Researcher: The surface in question is a stretch of strands and an adjoining loop on a DUF1433 domain-containing protein from Paenibacillus, and it is covered by a 74-residue helical minibinder.

The target sequence is: MKESEKQTYFKEAEAEAVTYLKNKYELDVVITNKELLPEMALDSIAMEGHVVEHEEQEFTISYDYEDKKIRNFGMSPAIKEAIIAKGYDPFNK

The starting binder is: MEERERLRRVLAAVREEGEEFSYLQIAPFINELHQLSDEFRRMFEEGGDPEALVDLAEIEAAHERLVAILRARQ

A model of the two together, with the target as the first chain:
Amino acid sequence: MKESEKQTYFKEAEAEAVTYLKNKYELDVVITNKELLPEMALDSIAMEGHVVEHEEQEFTISYDYEDKKIRNFGMSPAIKEAIIAKGYDPFNK
Amino acid sequence: MEERERLRRVLAAVREEGEEFSYLQIAPFINELHQLSDEFRRMFEEGGDPEALVDLAEIEAAHERLVAILRARQ
Repeated sequence: MKESEKQTYFKEAEAEAVTYLKNKYELDVVITNKELLPEMALDSIAMEGHVVEHEEQEFTISYDYEDKKIRNFGMSPAIKEAIIAKGYDPFNK
Repeated sequence: MEERERLRRVLAAVREEGEEFSYLQIAPFINELHQLSDEFRRMFEEGGDPEALVDLAEIEAAHERLVAILRARQ
């Protein structure tokens, strides 16, 4: 994958992750790290981040750039409690 | 078939690069192995494909390897 193509997918992945969490749980988030997965096996970008002004409310999340889908949302205890406090069920789709 | 080709690629990545996976990379691979396990279980149970049992054993071994890699880092 070319560097310019990778950066395009990184921007797309970040935007999709931010939009996903805002829509699903009303969370405003910061993405702090992005990694391209081995292209031979997976068409995904893995990301980590936290809720704005709440660095302890950490999460991980992935974006499949071929299917254009968010996957693998992983919650720290703090972000899980924040989601529950908002009235959402983080254990259900 | 497409499912075996996906499995071969995932197994190769785990075998060749697994010791170097970051924490961010391991979770998607475990999830992919789980999805592949469900697919091959259906092929065995519904499709009558006895070779799917060999594939399931390989999936389990790869999953155990990724778990072992995580534990070694703690």

How should I read the comparisons?

Modeller: Every structure here is computed, so each effect on binding is a prediction rather than a measurement. Each mutant is built on the current lead and compared with it, beginning with the starting binder.

Researcher: What does Val10→Asn/Phe21→Trp do, in the binder's first helix and the loop after it?

Modeller: Computed binding goes down. Neither this mutant nor the starting binder can be placed reliably on the target, so contacts offer no explanation, and the two substitutions cannot be judged separately. Both are dropped.

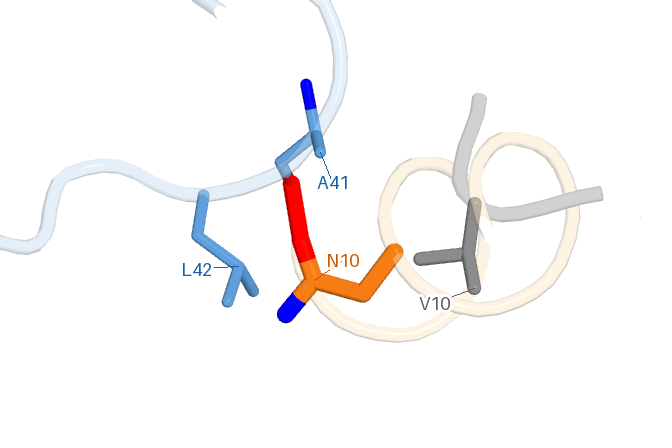
Val10→Asn near target Ala41 and Leu42, with the old side chain gray, the new one orange and target residues blue. Here and below, any dashes link polar atoms that lie close in one sampled model; the text counts only contacts that most of the models share.

Researcher: And Pro28→Val, in the second helix?

Modeller: Predicted affinity is far higher, and this becomes the current lead. The binder now takes a defined position, with Val28 against target Ala46. Proline lacks the backbone hydrogen that helices use for bonding, so valine may steady the helix while supplying a compact nonpolar contact.

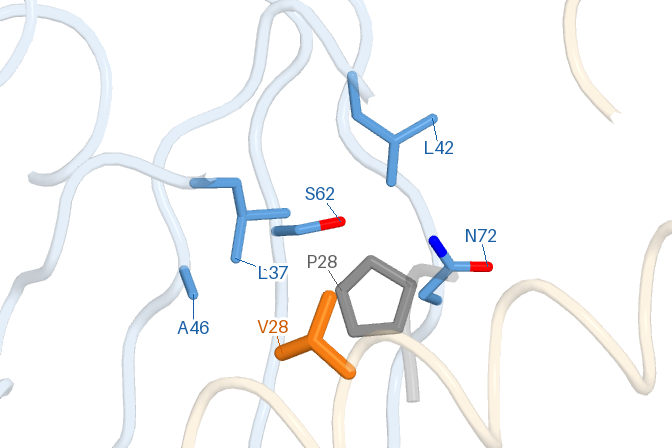
Pro28→Val with target Leu37, Leu42, Ala46, Ser62 and Asn72.

Researcher: What about its neighbor, Phe29→Leu?

Modeller: It is strongly favored by the calculation and joins the current lead. Phenylalanine lies against target Pro38, Ala41 and Leu42, whereas leucine meets Leu37. Binder Arg9 also trades packing against target Met40 for Leu42, and binder Glu16 picks up Met40. The smaller side chain may let the target loop settle better against both helices.

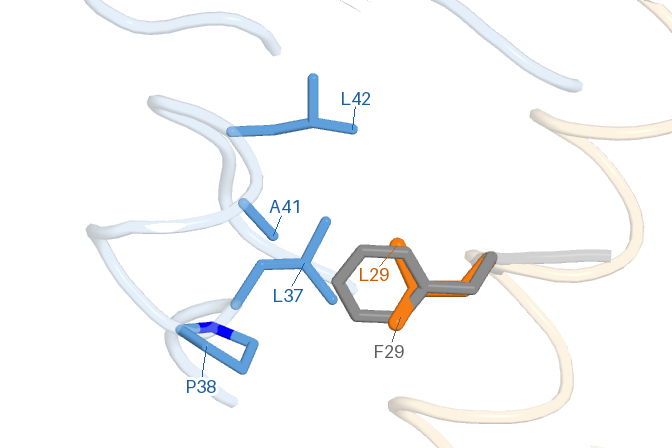
Phe29→Leu with target Leu37, Pro38, Ala41 and Leu42.

Researcher: How does Glu32→Met fare, a turn further along?

Modeller: This mutant is expected to be a much weaker binder. Glutamate rests against target Leu42, forms a salt bridge with Arg71 and hydrogen bonds to Asn72. Methionine still touches Leu42 and Asn72 but makes neither polar bond, which probably outweighs a new contact between binder Gln35 and target Asn72. Glu32 stays.

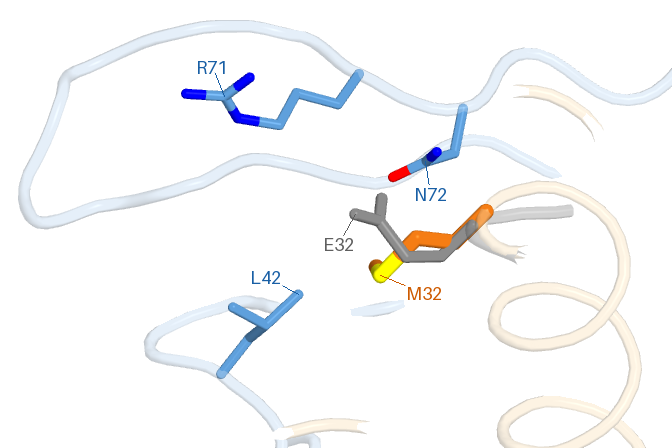
Glu32→Met with target Leu42, Arg71 and Asn72.

Researcher: What happens with two aromatic rings, Val28→Phe/Glu32→Tyr?

Modeller: Computed binding goes down sharply. Phe28 keeps valine's contacts with target Leu37 and Ala46 and adds Ser62 and Asn72. Tyr32, however, loses glutamate's polar bonds and only grazes target Leu42. Binder Arg6 and Arg9 also leave Leu42, and Arg6 leaves target Arg71. The rings may disturb how the binder sits, though neither can be blamed alone.

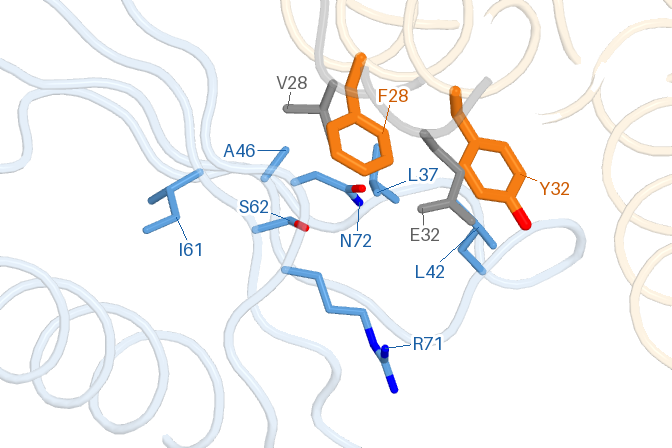
Val28→Phe/Glu32→Tyr with target Leu37, Leu42, Ala46, Ser62, Arg71 and Asn72.

Researcher: And Gln25→Lys, early in the second helix?

Modeller: It is predicted to diminish binding greatly. Both side chains lie along target Leu37 and Pro38, but lysine exchanges a hydrogen bond to the backbone of target Leu36 for a salt bridge with Glu35. A well-placed neutral amide seems worth more here than a charge pair, perhaps because charged groups are costly to pull out of water.

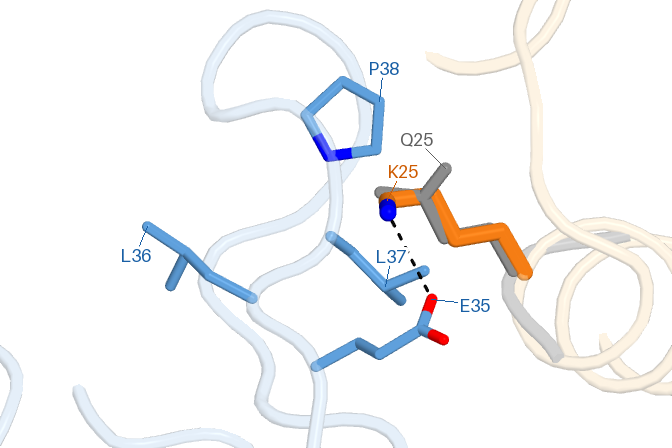
Gln25→Lys with target Glu35, Leu36, Leu37 and Pro38.

Researcher: What does Phe21→Leu do in the binder's loop?

Modeller: Predicted affinity is essentially unchanged. Leucine covers target Pro38 as phenylalanine does, and binder Glu17 gains a contact with the same proline. That spot apparently has no need of an aromatic ring. The current lead stays as it is.

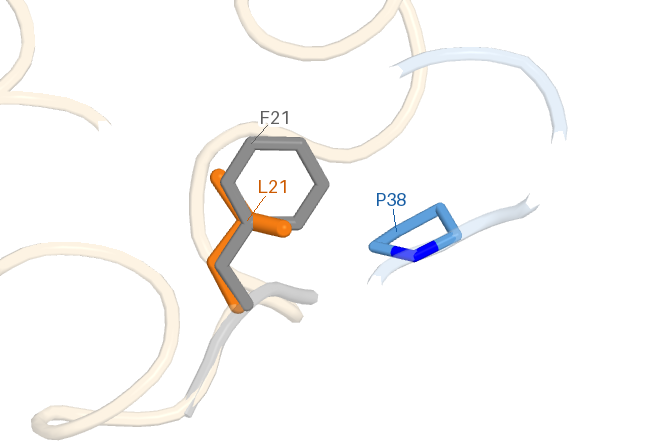
Phe21→Leu beside target Pro38.

Researcher: How about Asn31→Ala, in the second helix?

Modeller: That is disfavored by the calculation. Alanine stays in touch with target Asn72 but loses asparagine's hydrogen bond to Thr60, while binder Gln35 gains one to target Asn72. A lone methyl group may be a poorer match for this polar patch than a polar side chain.

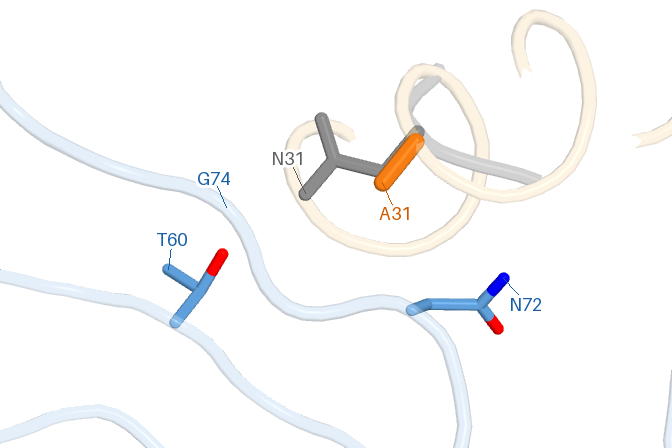
Asn31→Ala with target Thr60, Asn72 and Gly74.

Researcher: What about a branched side chain next door, Glu32→Ile?

Modeller: Predicted affinity is lower. Isoleucine touches target Asn72, but the hydrogen bond to it, the salt bridge to Arg71 and the Leu42 contact all go. Binder Arg6 and Val10 also part from target Arg71 and Leu42, respectively, although binder Gln35 gains a hydrogen bond to Asn72. As with methionine, the missing carboxylate is the likely cause.

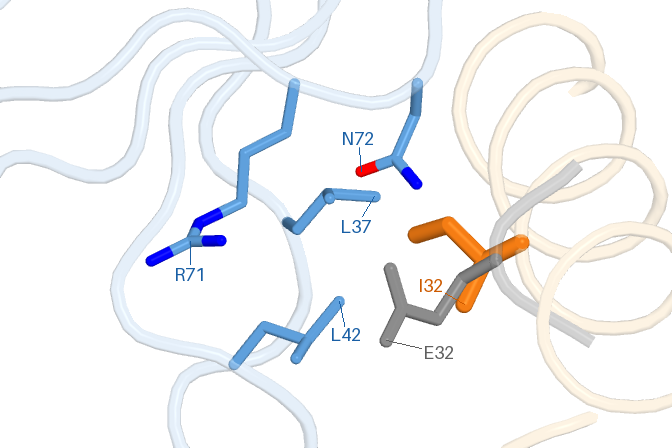
Glu32→Ile with target Leu37, Leu42, Arg71 and Asn72.

Researcher: And Leu24→Tyr/Gln35→Asn, both in the second helix?

Modeller: The pair is heavily disfavored by the calculation, and the binder no longer has a reliable position. In the current lead, Leu24 nestles among target Asn33, Glu35, Ala46, Met47 and Glu48, while Gln35 only brushes target Arg71, Asn72 and Lys93. Tyrosine could be too large for leucine's niche, but this mutant alone cannot separate the substitutions.

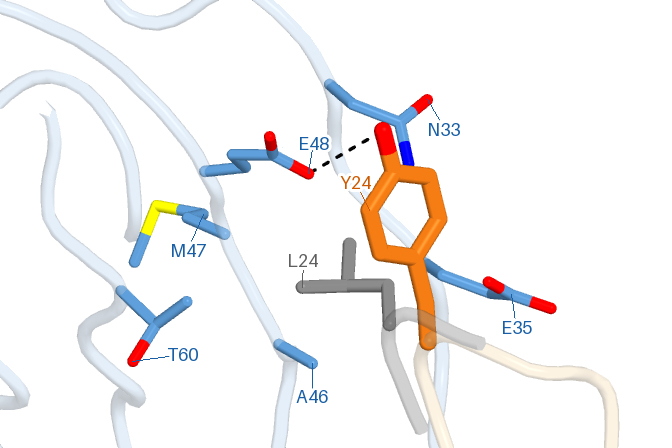
Leu24→Tyr with target Asn33, Glu35, Ala46, Met47, Glu48 and Thr60.

Researcher: In the first helix, what comes of Arg9→Val?

Modeller: The mutant is expected to be a weaker binder. Arginine hydrogen bonds to the target backbone at Glu39, Met40 and Ala41, lies against Ala41 and Leu42, and pairs with the charge of Asp43. Valine retains only a contact with Ala41. It presumably lacks the reach and the donor groups to hold this loop, so Arg9 stays.

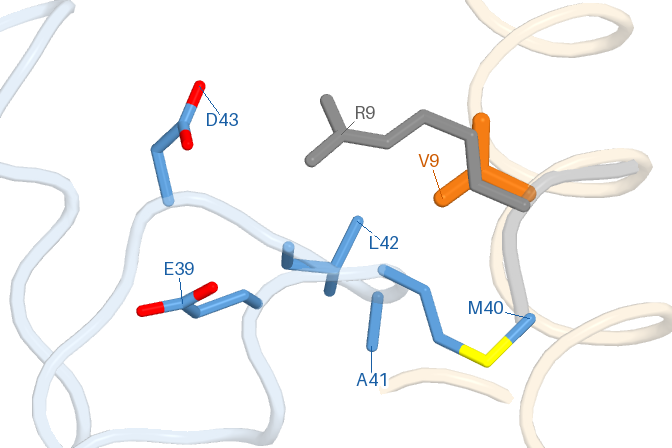
Arg9→Val with the target loop from Glu39 to Asp43.

Researcher: What about Glu17→Ile/Phe21→Leu, in the first helix and the following loop?

Modeller: Computed binding goes up, and both substitutions enter the current lead. Glu17 only skims target Pro38 and Met40, whereas isoleucine sits against both, and Leu21 keeps the Pro38 contact. Target Met40 does lose its backbone hydrogen bond from binder Arg9 and its contact with binder Ala13. Since Phe21→Leu alone is neutral, the gain probably comes from Ile17 covering a nonpolar patch, possibly with help from Leu21.

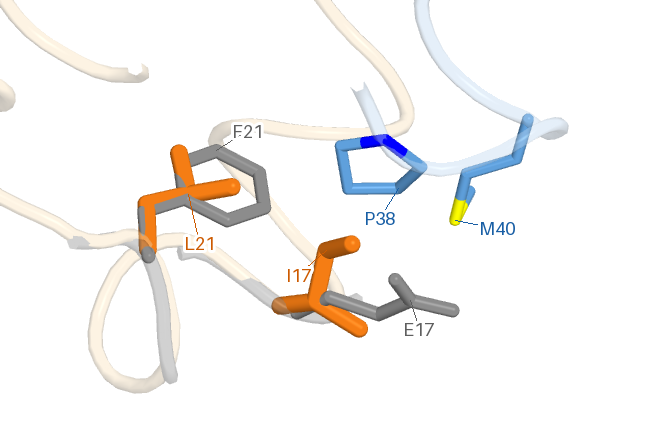
Glu17→Ile/Phe21→Leu with target Pro38 and Met40.

Researcher: And Met1→Ser, at the binder's amino terminus?

Modeller: Computed binding holds level, so it is not kept. Neither residue has a lasting contact with the target. Binder Val28 picks up target Ser62, with no evident benefit.

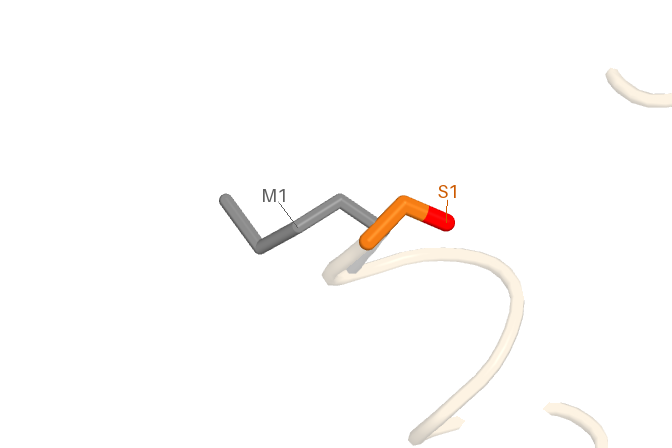
Met1→Ser, with no target residue close enough to draw.

Researcher: How does Asn31→Thr/Gln35→Asn compare?

Modeller: It is neither favored nor disfavored, and the current lead stands. Thr31 touches target Asn72 but gives up the hydrogen bond to Thr60. Meanwhile Asn35 hydrogen bonds to target Asn72, which glutamine only brushes, and binder Glu32 adds packing there. These changes may offset each other, so the bond to Thr60 does not look indispensable.

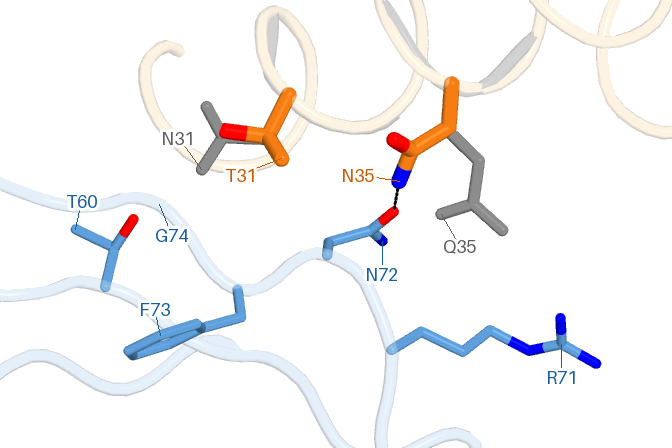
Asn31→Thr/Gln35→Asn with target Thr60 and Arg71 through Gly74.

Researcher: What does Gln35→Asn do by itself?

Modeller: Predicted affinity is about the same, and glutamine stays. Either amide makes only glancing contact with target Arg71 and Asn72. This suggests that tyrosine drives the large loss in Leu24→Tyr/Gln35→Asn, although that pair sits on an earlier lead.

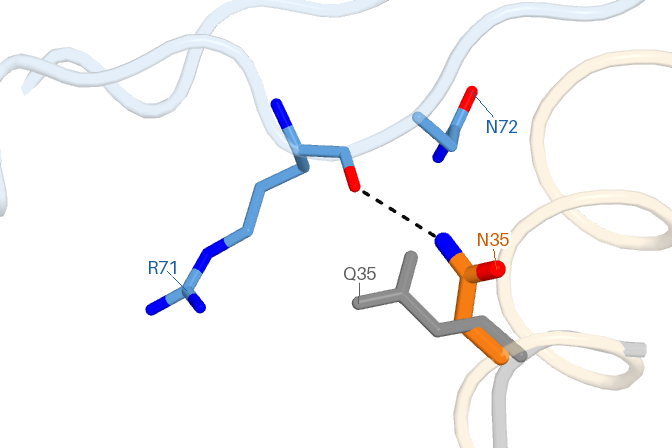
Gln35→Asn with target Arg71 and Asn72.

Researcher: And Arg4→Ala/Val28→Gln, in the first and second helices?

Modeller: Together they are predicted to diminish binding. Binder position 4 has no persistent target contact either way. Gln28 keeps valine's contact with target Ala46, reaches Ile61 and Ser62, and hydrogen bonds to Thr60 and the Ile61 backbone. Those gains do not explain the loss. Burying an amide may cost more than it returns, but an effect of losing Arg4 cannot be excluded.

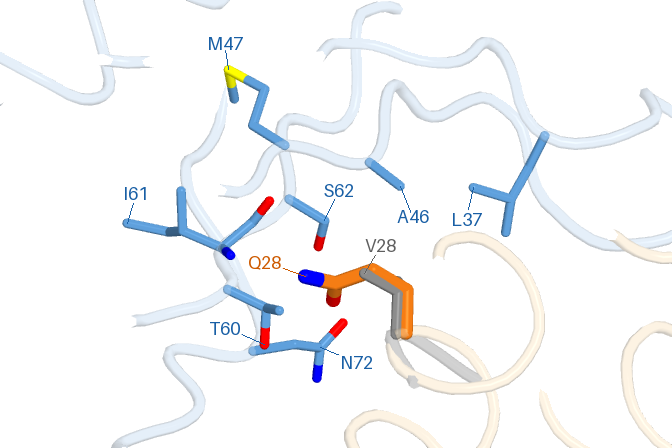
Val28→Gln with target residues including Ala46, Thr60, Ile61 and Ser62.

Researcher: What about Pro50→Leu, in the third helix?

Modeller: The mutant is expected to bind about as well as the current lead and is not adopted. Unlike position 28, this binder position makes no stable target contact once its proline is replaced, and it makes none before.

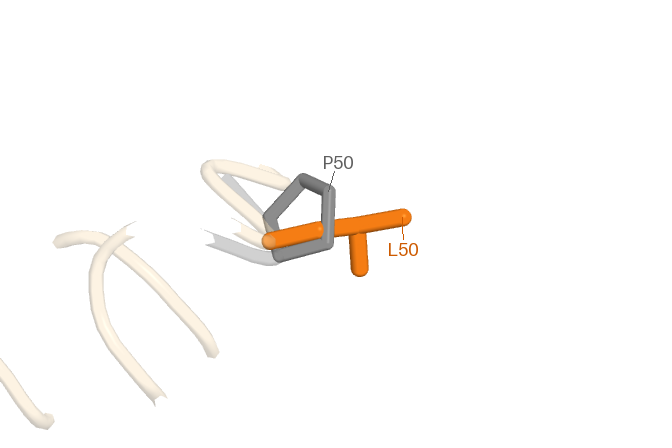
Pro50→Leu, with no target residue near enough to show.

Researcher: And Val54→Asp, in the same helix?

Modeller: Computed binding shows no real change, so valine stays. Neither side chain engages the target, which probably explains why the added charge is tolerated.

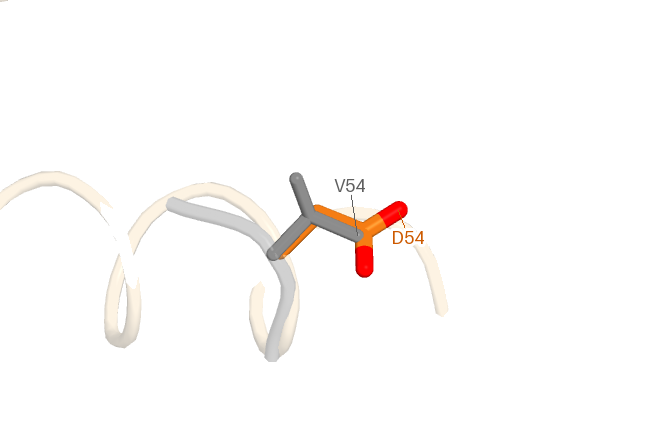
Val54→Asp, with no target residue within drawing range.

Researcher: What happens with Leu24→Pro, early in the second helix?

Modeller: Predicted affinity is far lower. Leucine spans target Asn33, Glu35, Ala46, Met47, Glu48 and Thr60, while proline reaches only Glu48. Binder Asn31 and Glu32 also lose their hydrogen bonds to target Thr60 and Asn72. Binder Val28 gains target Leu37 and Ser62, and binder Leu29 gains Leu42, which suggests that the helix shifts when leucine's niche is left unfilled.

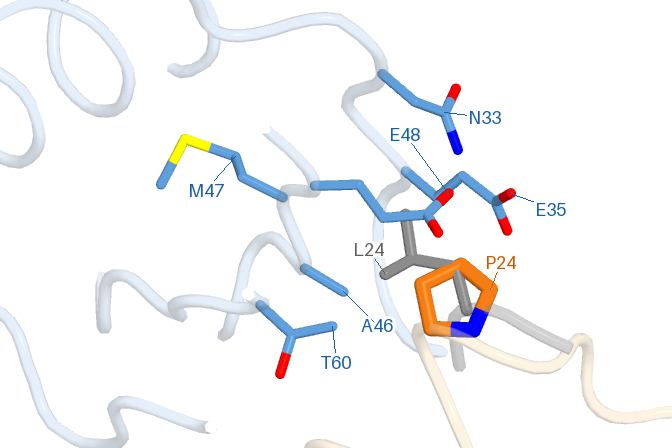
Leu24→Pro with target Asn33, Glu35, Ala46, Met47, Glu48 and Thr60.

Researcher: Which design comes out best overall?

Modeller: The one carrying Glu17→Ile/Phe21→Leu/Pro28→Val/Phe29→Leu. It is expected to be a far stronger binder than the starting design, and its interface is modelled with confidence.

Its sequence is: MEERERLRRVLAAVREIGEELSYLQIAVLINELHQLSDEFRRMFEEGGDPEALVDLAEIEAAHERLVAILRARQ

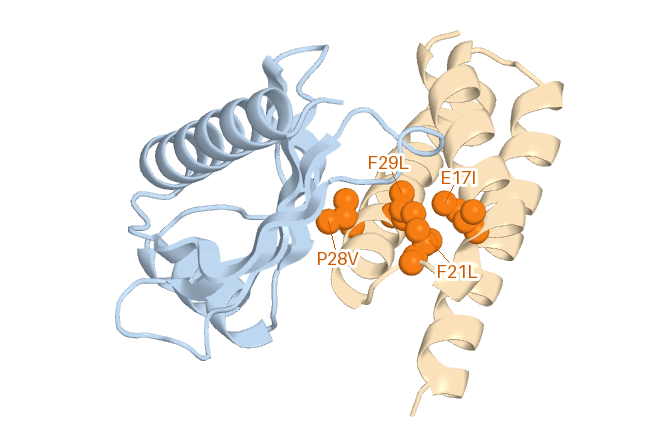
The whole final complex, with the target pale blue, the binder pale orange and side chains that differ from the start as orange spheres.

Researcher: So what does this target want from a binder?

Modeller: The predictions favor moderately sized aliphatic side chains on the second helix: Leu24 in the niche on the target's strands, Val28 against target Ala46, and leucine over phenylalanine at binder position 29. They also favor nonpolar cover for target Pro38 and Met40 from binder Ile17, with Leu21 alongside.

The preferred polar contacts are specific. Binder Arg9 holds the target's loop backbone and Asp43, binder Gln25 bonds to the backbone of target Leu36, and binder Glu32 pairs with target Arg71 and Asn72. A small polar side chain appears to suit binder position 31.

The calculation disfavors proline at binder position 24 or 28, lysine at 25, valine at 9, alanine at 31 and nonpolar replacements at 32. Tyrosine at 24 or 32 and phenylalanine or glutamine at 28 also look unhelpful, though that evidence comes from paired substitutions. The substitutions at 1, 35, 50 and 54, at or beyond the edge of the interface, leave predicted binding much as it is.